# Reading a nanobody interface with an Nlp family regulator

The starting design was a 113-residue nanobody (VHH) with no well-defined position on its target, an Nlp family transcriptional regulator from Pseudovibrio. All structures and binding effects described here came from computation, and none was observed in an experiment.

Target sequence (possibly one domain of the protein): MTHTREDDMDSAEILFLLRKAGRSYAFVDRTYTLPKGTAVNTARQPHPRGEQALAKVLGLSPLNIWPSRYDASTGERLSPQPLENYRTQRILAQRQNVTPDLTCEAAA

Starting nanobody: QVQLVESGGGLVQPGRSLRLSCAASGYDFDILYMAWYRQAPGKQRELVASILITGRINYADSVKGRFTISRDNGKNTVYLQMNSLKPEDTAVYYCNVGYGEYWGQGTQVTVSS

Predicted complex (target, then binder):
Amino acid sequence: MTHTREDDMDSAEILFLLRKAGRSYAFVDRTYTLPKGTAVNTARQPHPRGEQALAKVLGLSPLNIWPSRYDASTGERLSPQPLENYRTQRILAQRQNVTPDLTCEAAA
Amino acid sequence: QVQLVESGGGLVQPGRSLRLSCAASGYDFDILYMAWYRQAPGKQRELVASILITGRINYADSVKGRFTISRDNGKNTVYLQMNSLKPEDTAVYYCNVGYGEYWGQGTQVTVSS
């Protein structure tokens, strides 16, 4: 079964879970040596290192958090990611009515 | 230190029911993920059911409609109600807390005539 972005946890739900675990987005960045703001940006769009870091801190699999970014049957991260998972690409595609040019998947 | 106390396993006839319980203690914060896995002889450990603190639940296809996972957040306890048991459900059932972090000792479930 293919999941859509609507099945993913949003940044508010992730923050709620982080707080229940006594943590924060900033804690995730520091603990996993990520650029400042990376964990919160990972809630908005795909970021492989941020996904692993958040999942580890929460004690969840990345599939539990972002079903749309992973294959439900194998648990493997989708490569390439569905274009709808990139907020800026969706905006660019709608404006230009063309496939957006994706130059960096790991952009924070 | 985290401790998991499992109970409820046993030997039952096909078509009968068992209820597994697993109580977690020593976890510093709220437990976000609780799950049951099982391992039959000669097979890899497989997910049976998982439940998040938010109420999000997943089941293996082989147990949907027969098994029900639930949790009591006040007691940090996860349950697995296993109905309509089949011989192929025979396995050691393991409680898991924190997506692969902590495992119980396992409880044997045997379904046999």
């Amino acid at each position: 079964m293919t999941h859509t972005r609507e099945d993913d946890m949003d940044s508010a739900e992730i923050l709620f879970l982080l707080r229940k675990a006594g943590r924060s987005y900033a804690f995730v960045d520091r603990t996993y040596t990520l650029p400042k703001g990376t964990a919160v940006n990972t809630a908005r769009q795909p970021h492989p290192r941020g996904e692993q870091a958040l999942a580890k801190v929460l004690g969840l699999s990345p599939l539990n958090i972002w079903p749309s970014r992973y294959d439900a049957s194998t648990g493997e991260r989708l490569s390439p990611q569905p274009l709808e998972n990139y907020r800026t690409q969706r905006i660019l595609a709608q404006r230009q009515n063309v496939t957006p040019d994706l130059t960096c998947e790991a952009a924070a | 230190q985290v401790q998991l106390v499992e109970s409820g396993g046993g030997l039952v006839q096909p078509g009968r029911s068992l209820r597994l319980s697993c109580a977690a203690s020593g976890y510093d914060f709220d437990i976000l993920y609780m799950a049951w896995y099982r391992q039959a002889p000669g097979k890899q450990r497989e997910l049976v059911a998982s439940i998040l603190i938010t109420g999000r639940i997943n089941y293996a296809d082989s147990v949907k409609g027969r098994f029900t996972i639930s949790r009591d957040n006040g007691k940090n306890t996860v349950y697995l109600q296993m109905n309509s048991l089949k011989p192929e459900d025979t396995a050691v059932y393991y409680c898991n807390v924190g997506y692969g972090e902590y495992w119980g000792q396992g409880t044997q479930v045997t379904v046999s005539s």

Residues were numbered sequentially along each chain, with no antibody numbering scheme. Each step made substitutions in the parent sequence, meaning the best design so far, and was compared with it.

## Positions in CDR2 and CDR1

Step 1, N58->F in CDR2, left predicted affinity about the same. The new phenylalanine found no lasting partner on the target, so its ring apparently had little to contribute. The parent sequence was kept.

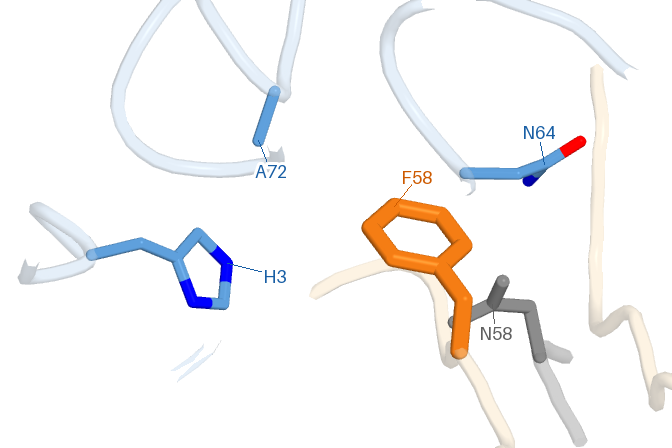
N58->F near target H3, N64 and A72, with the old side chain in gray, the new one in orange and target residues in blue. These views use one predicted model apiece and draw its polar contacts as dashes; only those that persist from model to model count as bonds in the text.

Step 2 tried L32->P in CDR1, and computed binding went down. Proline restricts the backbone and removes an amide hydrogen, but neither version had a reliable placement, so contacts could not explain the drop. It was discarded.

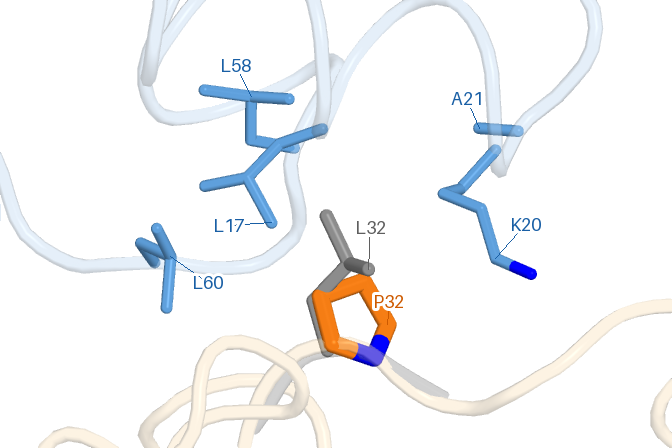
L32->P with target L17, K20, A21, L58 and L60.

With L32->I in step 3, predicted affinity was much higher. The nanobody now settled into a defined position, with I32 against target L17, L58 and L60. Leucine and isoleucine are equally large and both nonpolar, so shape probably mattered: isoleucine branches closer to the backbone, which may have suited this leucine cluster. The variant became the parent sequence.

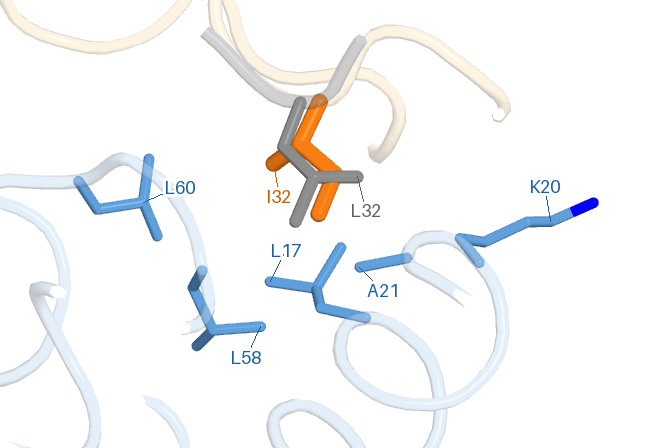
L32->I with target L17, K20, A21, L58 and L60.

Step 4 combined D30->Y + I32->F in CDR1, and the result was expected to be a much weaker binder. Binder D30 had lain against target K20 and formed a salt bridge with it, while I32 had met the three leucines. The variant had no dependable placement. Losing the charge pair or crowding the cluster could each have been responsible, and both substitutions were dropped.

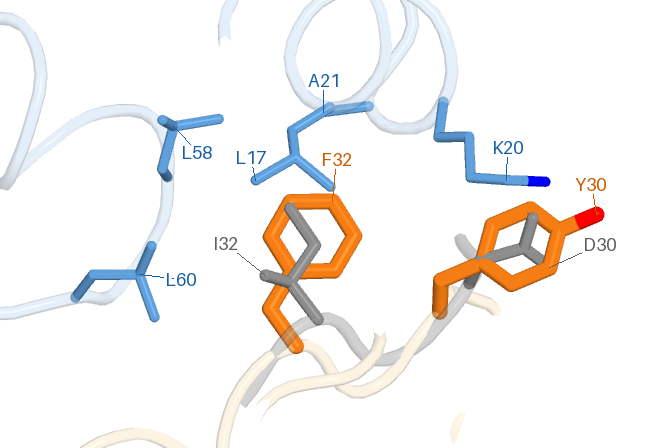
D30->Y + I32->F with target L17, K20, A21, L58 and L60.

## CDR3 and the target's 59–61 loop

In step 5, Y99->F lowered predicted affinity. Binder Y99 had rested on target L60 and S61 and made a backbone-to-backbone hydrogen bond with G59. Phenylalanine kept the packing but lost that bond. Since the missing hydroxyl was not part of the bond, its removal may have acted indirectly, by shifting the loop. Tyrosine stayed.

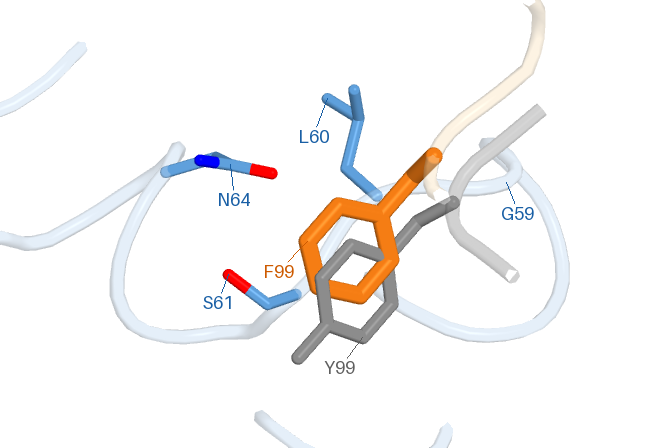
Y99->F with target G59, L60, S61 and N64.

Step 6 made Y99->K, and computed binding went down sharply. The complex no longer had a clear arrangement. A flexible, charged lysine was probably a poor replacement for a flat ring lying on target L60, and it was not adopted.

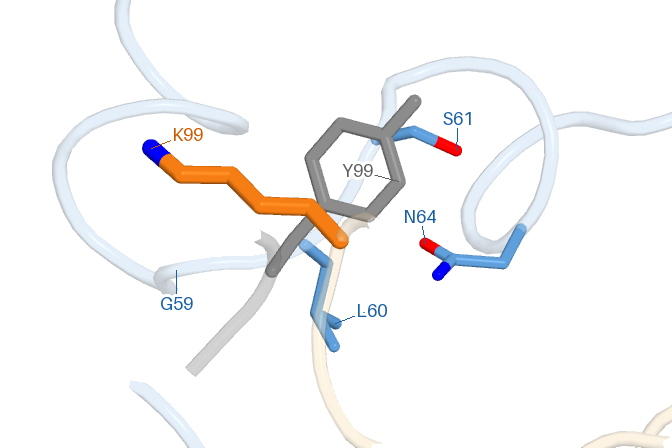
Y99->K with target G59, L60, S61 and N64.

Y99->Q, in step 7, was expected to be a far weaker binder. Glutamine is neutral and can form hydrogen bonds, yet the placement again became uncertain. This suggested that lysine's charge had not been the only problem, and that the ring's broad surface mattered. The parent sequence stood.

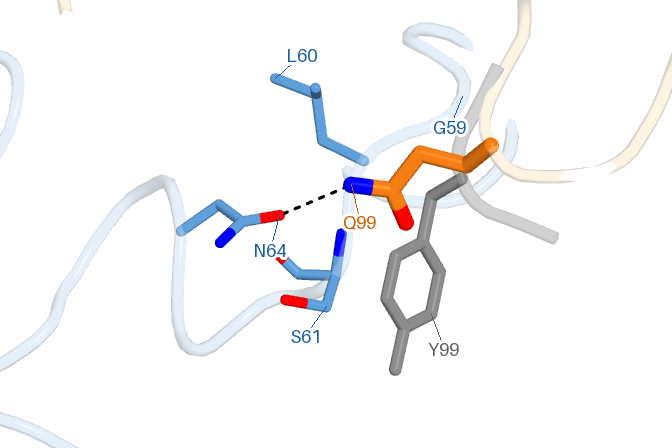
Y99->Q with target G59, L60, S61 and N64.

Step 8 introduced G98->L, and predicted affinity was higher. Glycine had only grazed target G59, whereas leucine lay against it. A target glycine leaves its backbone exposed, and the added nonpolar side chain plausibly covered that surface. L98 was carried forward.

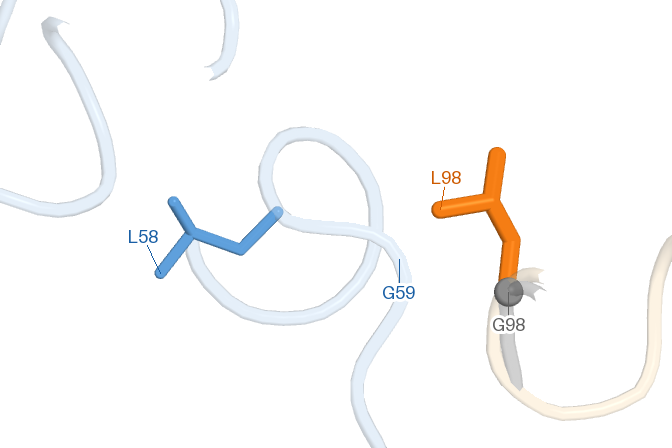
G98->L with target L58 and G59.

## Side chains of CDR1 and CDR3

Computed binding went down steeply with I32->W in step 9. The packing on target L17, L58 and L60 gave way to an unresolved placement. Tryptophan was probably too bulky for a site that suited isoleucine, a reading consistent with the phenylalanine in step 4. I32 was retained.

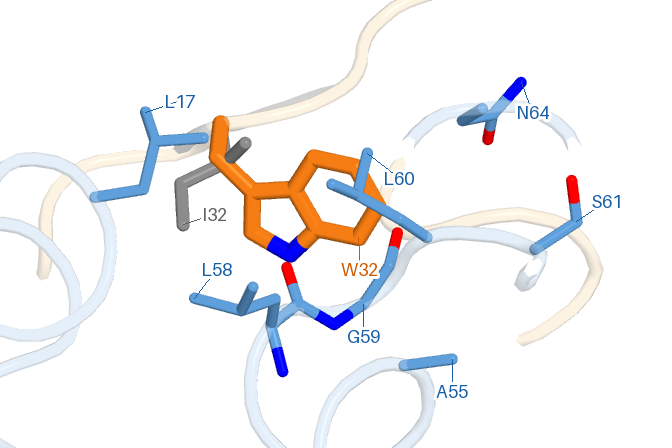
I32->W, laid onto the parent's pose, with target L17, A55, L58, G59, L60, S61 and N64.

Step 10 paired F29->Y + Y99->P, and predicted affinity was much lower. Binder F29 had sat on target A21 and G22, and Y99 had held the 59–61 loop. Afterwards the nanobody could not be placed reliably. Proline lacks both an aromatic ring and a backbone amide hydrogen, making it a plausible cause, but the extra hydroxyl at 29 was never tested alone. Neither was kept.

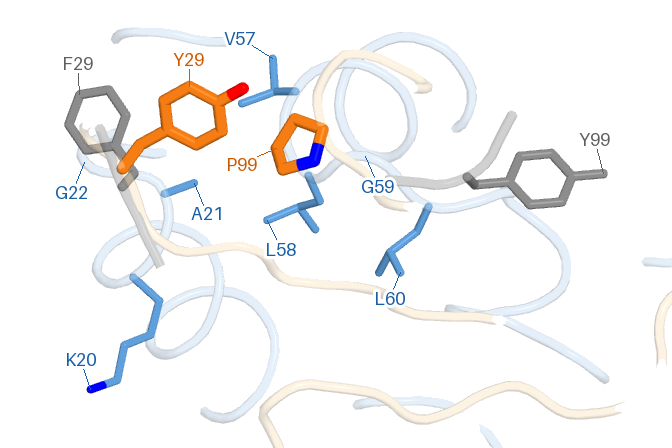
F29->Y + Y99->P, laid onto the parent's pose, with target K20, A21, G22, V57, L58, G59 and L60.

## CDR2 and positions in CDR3

Step 11, Y59->M at the end of the binder's CDR2, left computed binding essentially unchanged. Neither side chain touched the target consistently, which suggested that this position lay outside the interface. The parent sequence remained as it was.

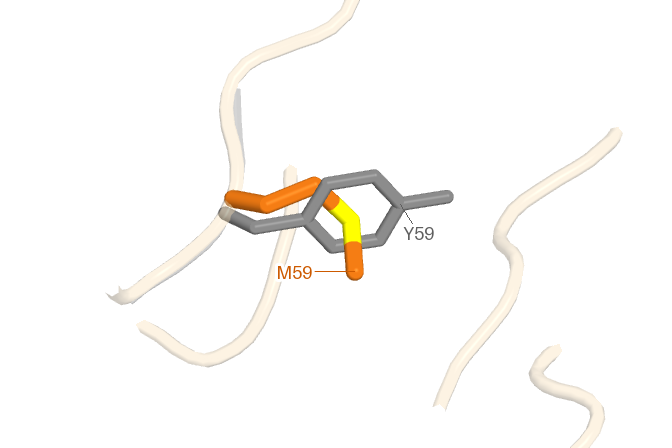
Y59->M, with no target residue close enough to be drawn.

The T54->K + R56->T variant of step 12 was expected to be a much weaker binder. Binder T54 had packed against target F16 and L17. Binder R56 had made a salt bridge with E13, a hydrogen bond to the backbone of D7 and a contact with M9. The variant lost its defined position. Threonine could hardly match arginine's reach and charge, and lysine may have fitted poorly against two nonpolar residues, but the effects could not be separated. The pair was rejected.

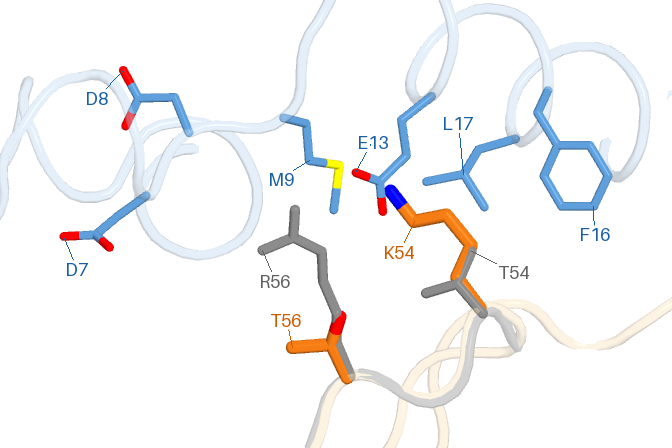
T54->K + R56->T, laid onto the parent's pose, with target D7, D8, M9, E13, F16 and L17.

In step 13, I53->V brought predicted affinity down. Isoleucine had just brushed target L17 and K20, while valine, one carbon smaller, brushed only L17. Shortening a side chain that already struggled to reach probably cost contact, and I53 stayed.

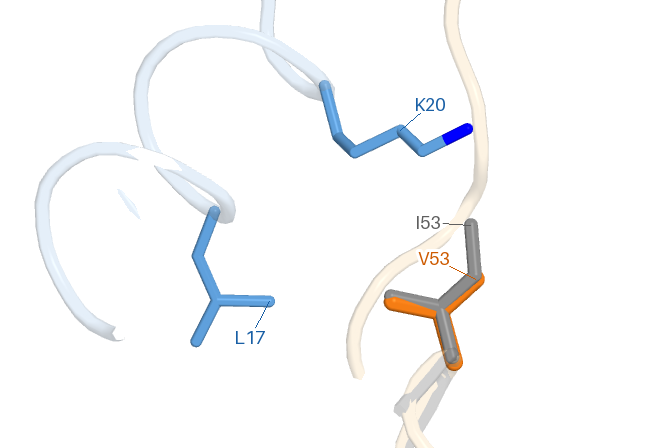
I53->V with target L17 and K20.

Step 14 tested Y99->H, and computed binding went down by a large margin. Histidine preserved the backbone bond to target G59 and the packing on L60 and S61, so local contacts did not explain the result. Elsewhere, binder R56 lost its hydrogen bond to the backbone of target D7, perhaps because the smaller, more polar ring seated the nanobody differently. Y99 was kept.

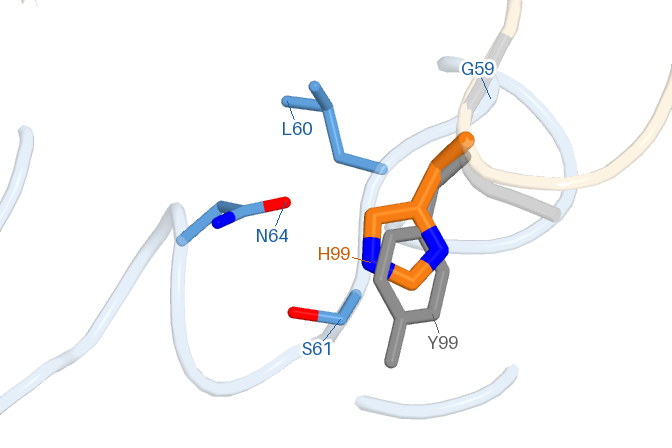
Y99->H with target G59, L60, S61 and N64.

L52->I, in step 15, was expected to be a much stronger binder. Leucine had made only glancing contact with target M9 and L60, whereas isoleucine packed against both. Binder T54 also gained packing and a hydrogen bond with target E13. The different branching seemed to let CDR2 sit more closely, helping a neighbor as well. This became the parent sequence.

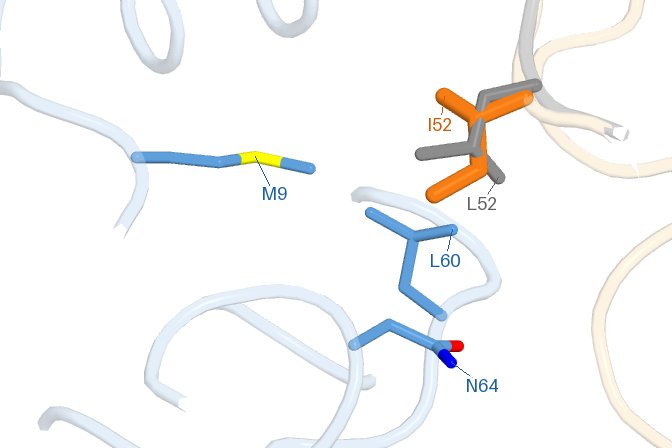
L52->I with target M9, L60 and N64.

Step 16 made I53->L + G100->E, and computed binding went up. In CDR2, leucine rested against target L17 and K20, which isoleucine had only skimmed. In CDR3, position 100 had no persistent target contact before or after. The contacts pointed toward L53, although neither substitution was tested alone, and both were carried forward.

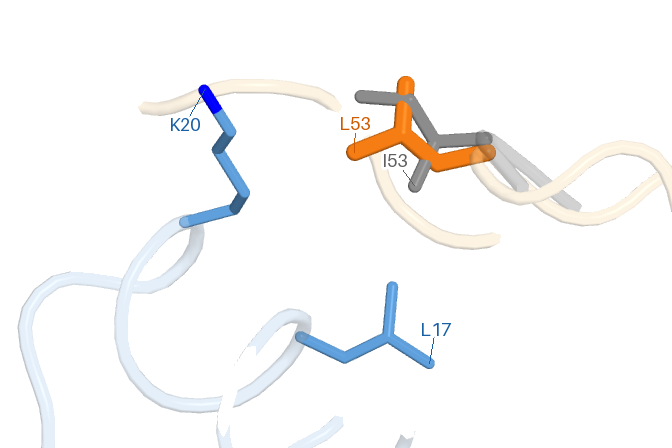
I53->L with target L17 and K20.

## What the target asked of a binder

The best design came from step 16 and carried L32->I + L52->I + I53->L + G98->L + G100->E. Its predicted affinity was far higher than that of the start, and its modelled interface was well defined.

Final nanobody: QVQLVESGGGLVQPGRSLRLSCAASGYDFDIIYMAWYRQAPGKQRELVASIILTGRINYADSVKGRFTISRDNGKNTVYLQMNSLKPEDTAVYYCNVLYEEYWGQGTQVTVSS

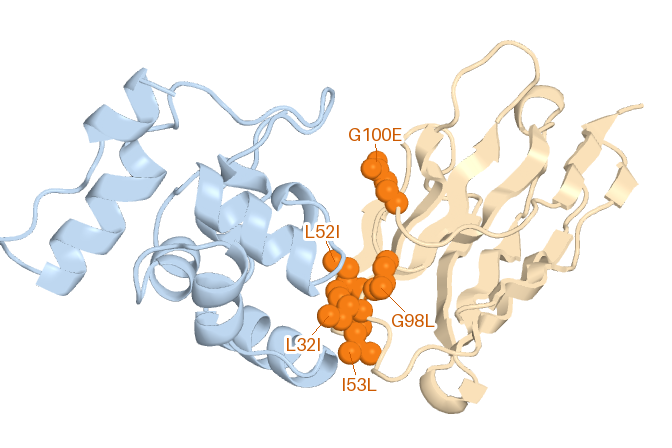
The whole final complex, with the target in pale blue, the binder in pale orange and side chains that differ from the start as orange spheres.

The predictions favored aliphatic side chains of the appropriate shape at the center of the site: I32 on target L17, L58 and L60, and I52 on M9, L60 and N64. Leucine at 98 covered target G59, and leucine at 53 reached L17 and K20. No single isomer suited every position.

Aromatic residues flanked this core, with binder F29 on target A21 and G22, Y33 on L60 and N64, and Y99 along G59, L60 and S61. Tyrosine was favored over every alternative tried at 99.

Polar contacts completed the model. Acidic binder D30 paired with target K20, basic R56 with E13 and the D7 backbone, and the small, polar T54 bonded to E13 while resting on F16 and L17. These residues were only replaced in double substitutions, so their individual worth remained uncertain.

The predictions argued against proline or large rings at 32, a shorter side chain at 53, replacing Y99, and giving up the charge pairs. The changes tried at binder positions 58 and 59, which made no lasting contact, offered no computed gain.